# Designing a minibinder for the Clp R domain of ClpB3

The target is the Clp R domain of ClpB3, a chloroplast chaperone from Arabidopsis thaliana. The site spans two helices and their neighbouring loops, and the binder is a 64-residue helical protein. All structures and binding outcomes here are computed predictions, not laboratory measurements.

Target sequence: TQQEFTEMAWQSIVSSPDVAKENKQQIVETEHLMKALLEQKNGLARRIFSKIGVDNTKVLEATEKFIQRQPKVYGDAAGSMLGRDLEALFQRARQFKKDLKDSYVSVEHLVLAFADDKRFGKQLFKDFQISERSLKSAIESIRGK

Starting binder: MSRSRFREAFTILIRIKRNEDHKGDPEALREAYELAQKGVDTGDERYFIEAERILDEVERERRR

Structure prediction before any mutation:
């Protein structure tokens, strides 16, 4: 009866290959997941960044710029491989779920997992002055309202 | 264990999307998707095995 992921977390995961495919990129990576999260209507990622005081439009713009710098492929190869950094991100998100004693891997855990993503998320968060501490504080605020 | 099952599920999702691009049977692909989700949720790899069987059939039918 236990689910691994919340519905919104699962939807972002399922959407990330589509983002890579739309950008003609073979490897589905952490930047594609961030875009999928930021595109969720009324999504928790946007709410977390807003609580911190970060402009979601600017975060999305930065994410899209990073995506545009990645190599492109033609045909069926687009969105065809799970990237090593994305896989590592999912493992960190699971660990956050365990550490916080939550029942499901959720959007909060996925966002937290970007803080140590050496491929993309770490530099993104540095550029926007987003820290793991500020993320956890925003998440607590949203949960405790 | 559960870590390798996520990679397996993601691989199945990618296969589903590729078959969607090549006009694979949409009902079969929806079933494969639901099975992949169940495999993730339950940790029971038998759901992944069945999803792969369905995808093998879809791909075989596309070549004909």
């Amino acid at each position: 009866t236990q689910q691994e992921f919340t519905e919104m977390a699962w939807q972002s995961i399922v959407s990330s290959p589509d983002v890579a495919k739309e950008n003609k990129q073979q490897i589905v990576e952490t930047e594609h997941l961030m875009k999928a999260l930021l595109e969720q209507k009324n999504g928790l990622a946007r709410r977390i960044f807003s609580k911190i005081g970060v402009d979601n439009t600017k975060v999305l713009e930065a994410t899209e710029k990073f995506i545009q710098r990645q190599p492109k492929v033609y045909g069926d190869a687009a969105g065809s491989m799970l990237g090593r950094d994305l896989e590592a991100l999912f493992q960190r998100a699971r660990q956050f779920k365990k550490d916080l004693k939550d029942s499901y891997v959720s959007v909060e855990h996925l966002v937290l997992a970007f803080a140590d993503d050496k491929r993309f998320g770490k530099q993104l968060f540095k550029d926007f002055q987003i820290s793991e501490r500020s993320l956890k504080s925003a998440i607590e605020s949203i949960r405790g309202k | 264990m559960s870590r390798s099952r996520f990679r397996e599920a993601f691989t199945i999702l990618i296969r589903i999307k590729r078959n969607e691009d090549h006009k694979g049977d949409p009902e079969a692909l929806r079933e494969a998707y639901e099975l992949a989700q169940k495999g993730v949720d339950t940790g029971d790899e038998r759901y992944f095995i069945e999803a792969e069987r369905i995808l093998d059939e879809v791909e075989r039918e596309r070549r004909r």

Each trial modifies the running best, initially the starting binder. Changes always name binder residues, and the partners they touch belong to the target.

## The helical face and its loop contacts

Trial 1 makes R7K/Q37I/V40Y. Binder R7 touches target L82 and forms a salt bridge with E87, Q37 rests on target W10, and V40 meets target E4, F5 and W10. Predicted binding is greatly reduced. K7 lacks the salt bridge and Y40 leaves W10, and either loss may contribute.

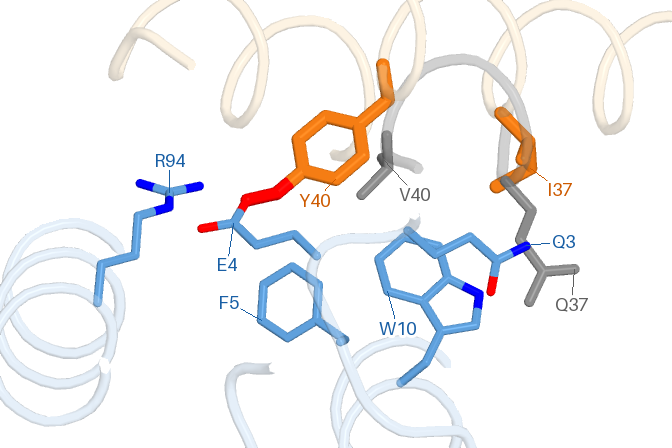
V40Y and Q37I near target E4, F5 and W10, with old side chains gray, new ones orange and target residues blue. Only one of the repeated predictions is pictured each time, with dashes for its possible hydrogen bonds; some don't hold up in repeat predictions, and the text doesn't count them.

Trial 2, R7D/F10I/K17Y, alters R7 and two well-connected residues. Binder F10 lies against target I13, P17, V28, L82 and L86, while K17 touches target P17, hydrogen-bonds to the V14 backbone and pairs with D18. The combination is predicted to be deleterious. The binder adopts another pose, with D7 unpartnered and Y17 at target R94, probably because several anchors disappear together.

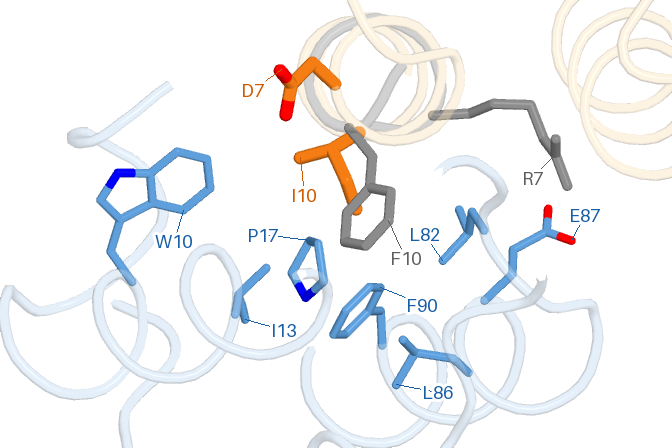
F10I and R7D with target L82, E87 and F90.

In trial 3, F6Y/I14Y, binder F6 starts against target F5, I13 and F90, and I14 against target P17, S80 and M81. Predicted binding is essentially unchanged. The tyrosines hydrogen-bond to target E4 and the D76 backbone, perhaps offsetting lost nonpolar contact.

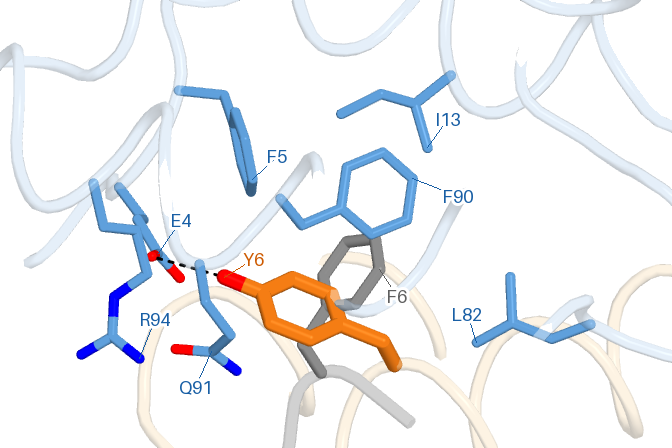
F6Y among target E4, F5, I13 and F90.

Trial 4 is R3T/L13Y/D21W. Binder R3 grazes target Q91, L13 touches W10 and V14, and D21 pairs with K21. A much weaker binder is expected. The pose shifts, Y13 loses V14, and W21 contacts K21 without a salt bridge. The larger rings may displace the helix.

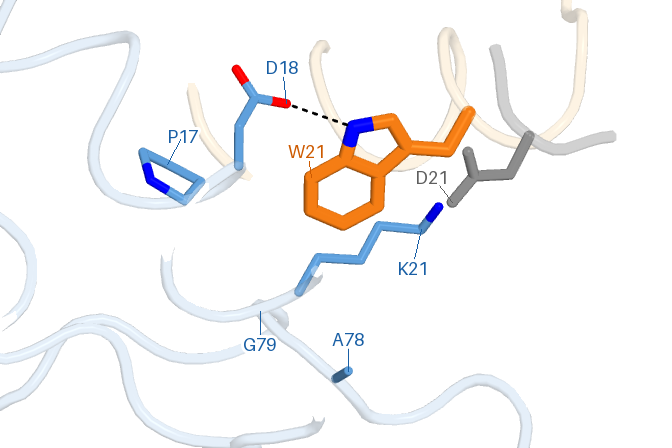
D21W beside target P17, D18 and K21.

Trial 5, K17I/R18Y/D41T, replaces the lysine paired with target D18, an arginine brushing target D76 and S80, and an aspartate touching target Q3. It is predicted to be strongly deleterious. No reliable pose emerges, so contacts cannot explain the result.

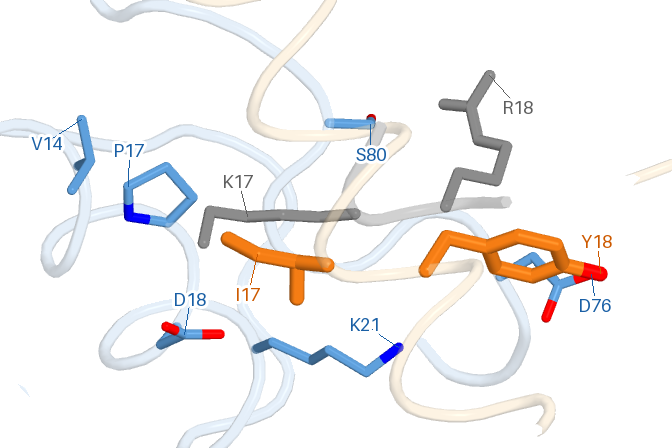
K17I and R18Y with target V14, D18 and D76.

Trial 6 makes R18L/H22L. Binder R18 lightly touches target D76, and H22 hydrogen-bonds to it. Predicted binding is sharply reduced, again without a dependable pose. Possibly D76 needs at least one polar partner.

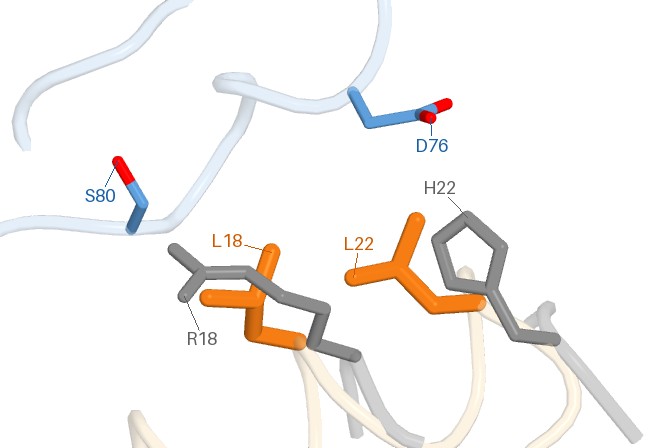
R18L and H22L with target D76 and S80.

Trial 7, R7M/D21Y/V40K, changes the partners of target E87 and K21, plus the valine against target F5 and W10. This is expected to be a far weaker binder. Its placement is uncertain, but removing two salt bridges while putting charge near aromatic rings is plausibly costly.

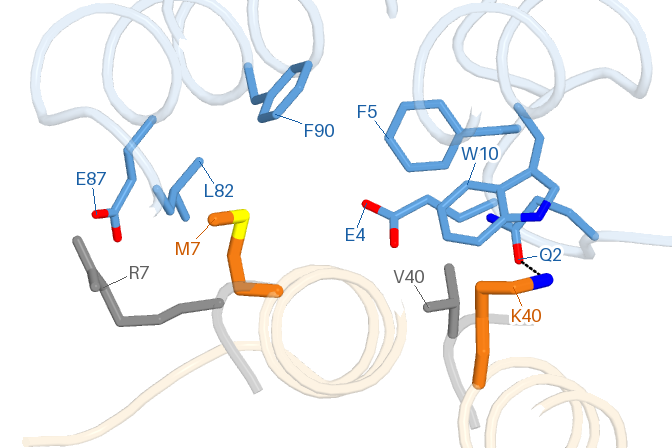
V40K and R7M with target F5, W10 and E87.

## The tip of helix 1 and the rim

In trial 8, R3E/H22L/Q37T, the original binder residues graze target Q91, hydrogen-bond to D76 and rest on W10, respectively. The set is predicted to be neutral. Binder E3 sits near the like-charged target E87, T37 only skims W10, and L22 disengages. Binder R18 now forms a salt bridge with D76, which may compensate.

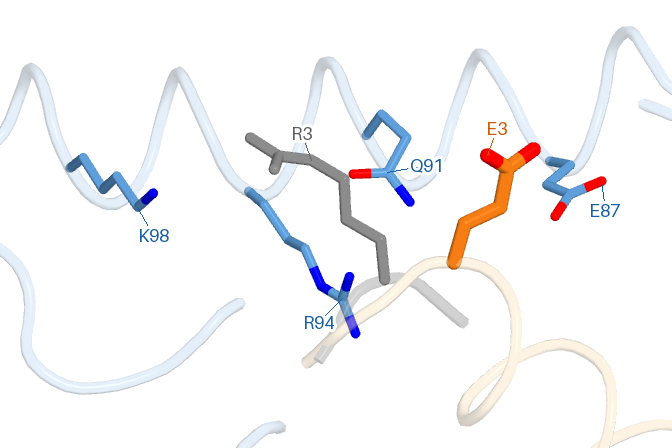
R3E near target E87, Q91 and R94.

Trial 9, R3A/V40Y, revisits the light contact with target Q91 and the packing against target F5 and W10. Predicted binding is greatly reduced. A3 touches Q91, while Y40 hydrogen-bonds to target E4 and R94 but leaves W10. The resemblance to trial 1 suggests that tyrosine fits poorly here.

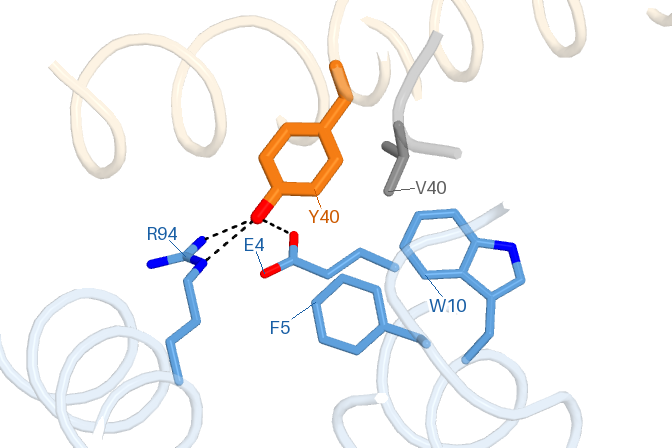
V40Y with target E4, F5, W10 and R94.

Trial 10 is R3A/K17A/K23G. Binder R3 is marginal, K17 engages target V14, P17 and D18, and K23 has no lasting partner. A weaker binder is expected. A17 makes only a backbone hydrogen bond to target K21, and binder E20 approaches the acidic D18. Losing the lysine's charge is a likely cost.

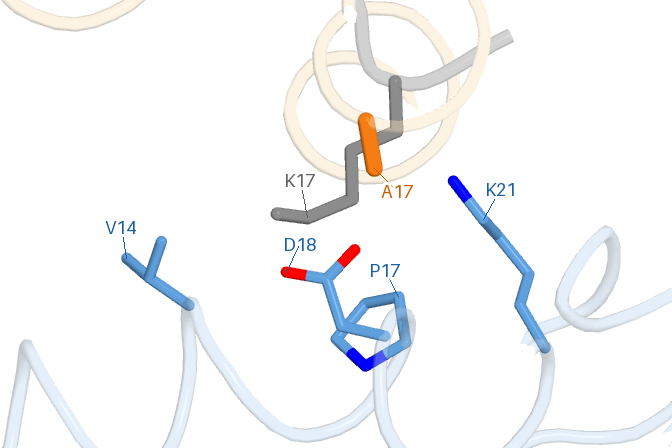
K17A beside target V14, D18 and K21.

Trial 11, R3N/H22Y, replaces the residues brushing target Q91 and bonding to target D76. The pair is predicted to be deleterious. N3 hydrogen-bonds to target R94 and the E87 backbone, but Y22 disengages and binder D21 loses its salt bridge as E20 takes over target K21. The losses apparently outweigh the gains.

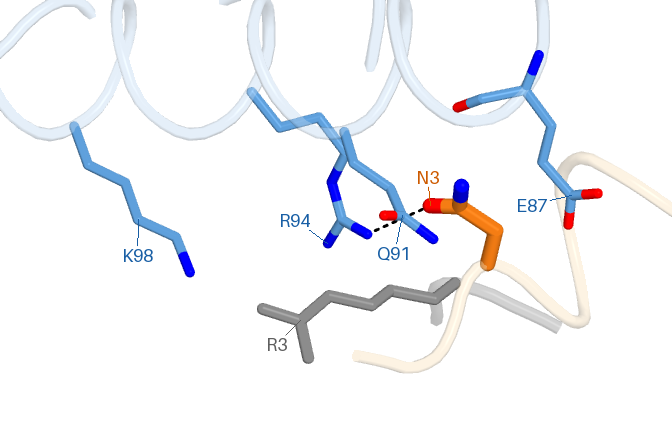
R3N with target E87, Q91 and R94.

Trial 12 makes R3S/V40L/D41N. Binder R3 grazes target Q91, V40 meets E4, F5 and W10, and D41 touches Q3. Predicted binding is improved, and this design replaces the start as the running best. S3 hydrogen-bonds to target E87 and N41 to the E4 backbone, while L40 retains F5 and W10. Adding polar bonds while preserving hydrophobic contact probably helps, though no single change is isolated.

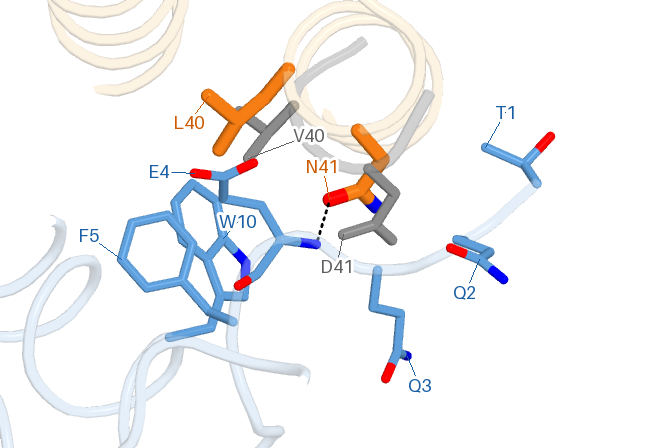
D41N and V40L against target Q3, E4, F5 and W10.

## The hydrophobic centre and its flanks

In trial 13, R5I/I14F/D21E, binder R5 initially pairs with target E4 near the like-charged R94. Binder I14 touches target P17, S80 and M81, and D21 pairs with K21. The result is expected to be a much weaker binder. I5 loses its salt bridge, and E21 keeps K21 but nears the acidic target D76. F14 reaches target V28 as binder F10 loses it, suggesting competition for space.

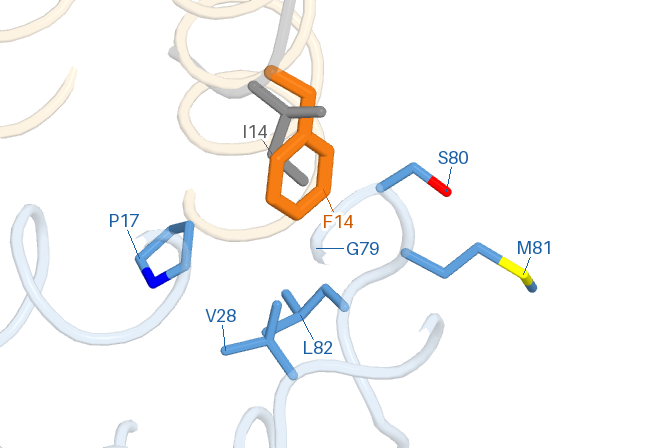
I14F among target P17, V28, M81 and L82.

Trial 14, R18A/Q37V, trims residues resting on target D76 and W10. Predicted binding is about the same, and the running best stays. A18 leaves D76, and V37 moves to target T1 and Q2. Neither old contact seems essential, perhaps because binder H22 and Y33 remain available.

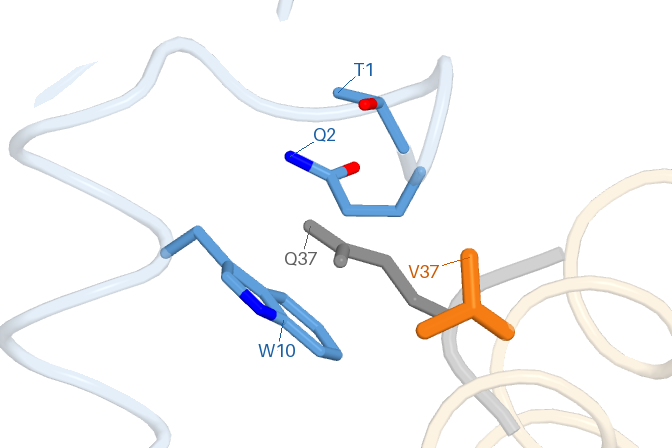
Q37V with target T1, Q2 and W10.

Trial 15 is F6W/L13M/D21R. Binder F6 touches target F5, I13, L82 and F90, L13 meets V14, and D21 pairs with K21. These changes are predicted to be strongly deleterious. M13 adds target W10, but W6 loses I13 and R21 faces the positive K21. Repulsion and disturbed packing may both matter.

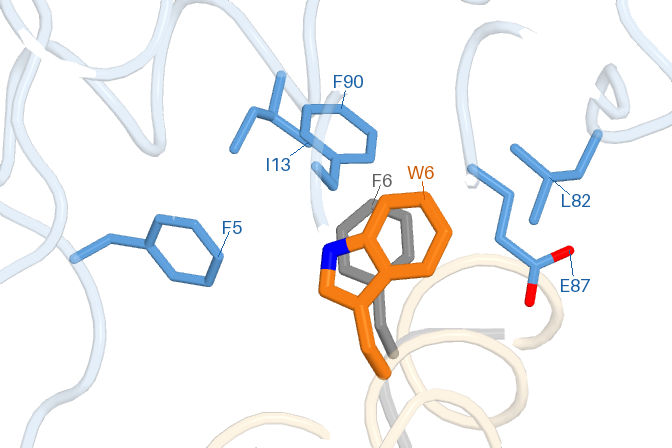
F6W among target F5, I13, L82 and F90.

Trial 16, L13V/I14L, reshapes the side chains against target V14 and against target P17, S80 and M81. A stronger binder is expected, and both changes carry forward. V13 keeps V14, and L14 keeps P17 and M81. No new contact explains the gain.

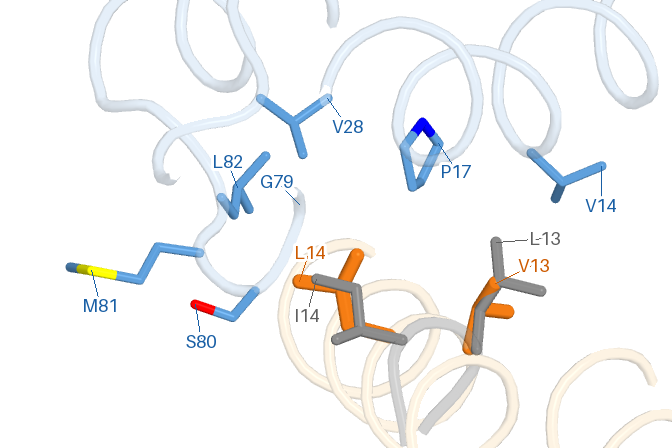
I14L and L13V with target V14, P17 and M81.

Trial 17, E8R/T11Y/G43H, changes three binder residues without persistent target contacts. The set is predicted to be slightly beneficial and becomes the running best. Y11 lies against target M81 and L82 and hydrogen-bonds to the L82 backbone, while binder M1 loses contacts. R8 and H43 remain unengaged, so Y11 is a plausible but unproven contributor.

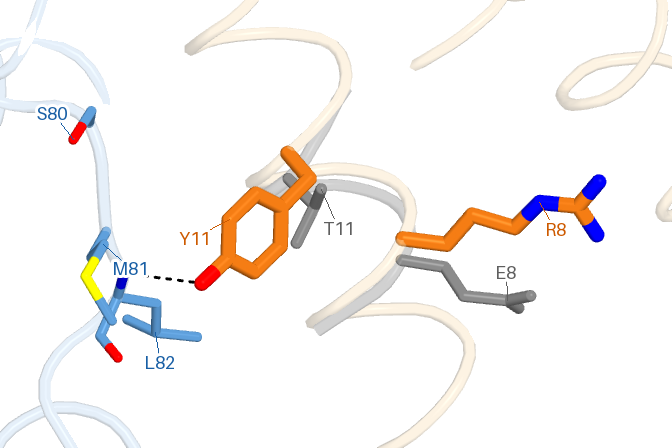
T11Y and E8R with target S80, M81 and L82.

## The whole interface

The overall best combines R3S/V40L/D41N, L13V/I14L and E8R/T11Y/G43H. It has a confidently modelled interface and is expected to be a much stronger binder than the start.

Final binder: MSSSRFRRAFYIVLRIKRNEDHKGDPEALREAYELAQKGLNTHDERYFIEAERILDEVERERRR

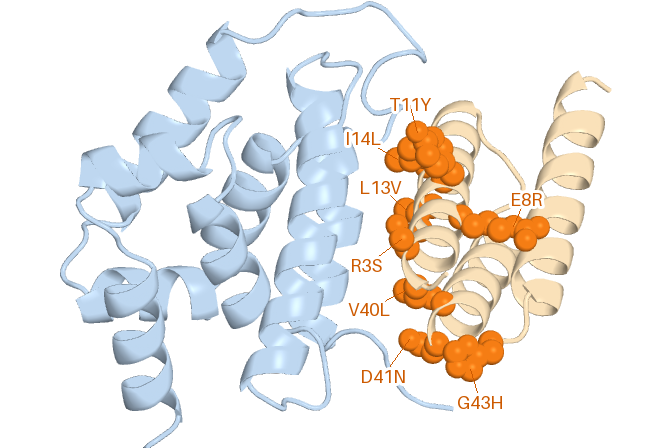
The final complex, with the target pale blue, the binder pale orange and side chains that differ from the start as orange spheres.

Because changes come in groups, preferences at single positions remain inferences. The predictions favor a hydrophobic centre, with binder F6 against target F5, I13 and F90, and binder F10 against target I13, P17, V28 and L82. Around it they favor aliphatic side chains at binder positions 13, 14 and 40, and possibly tyrosine at 11.

At the rim, they favor complementary charges: binder R7, K17 and D21 opposite target E87, D18 and K21. Serine at binder position 3 and asparagine at 41 supply hydrogen bonds, and position 18 or 22 should offer target D76 a polar partner.

The predictions disfavor replacing those three charged anchors, removing both partners of D76, or placing tyrosine or lysine at binder position 40. Larger rings in the centre also call for caution, since tyrosines at 6 and 14 are tolerated together, but designs carrying W6, Y13 or F14 are predicted to bind much more weakly.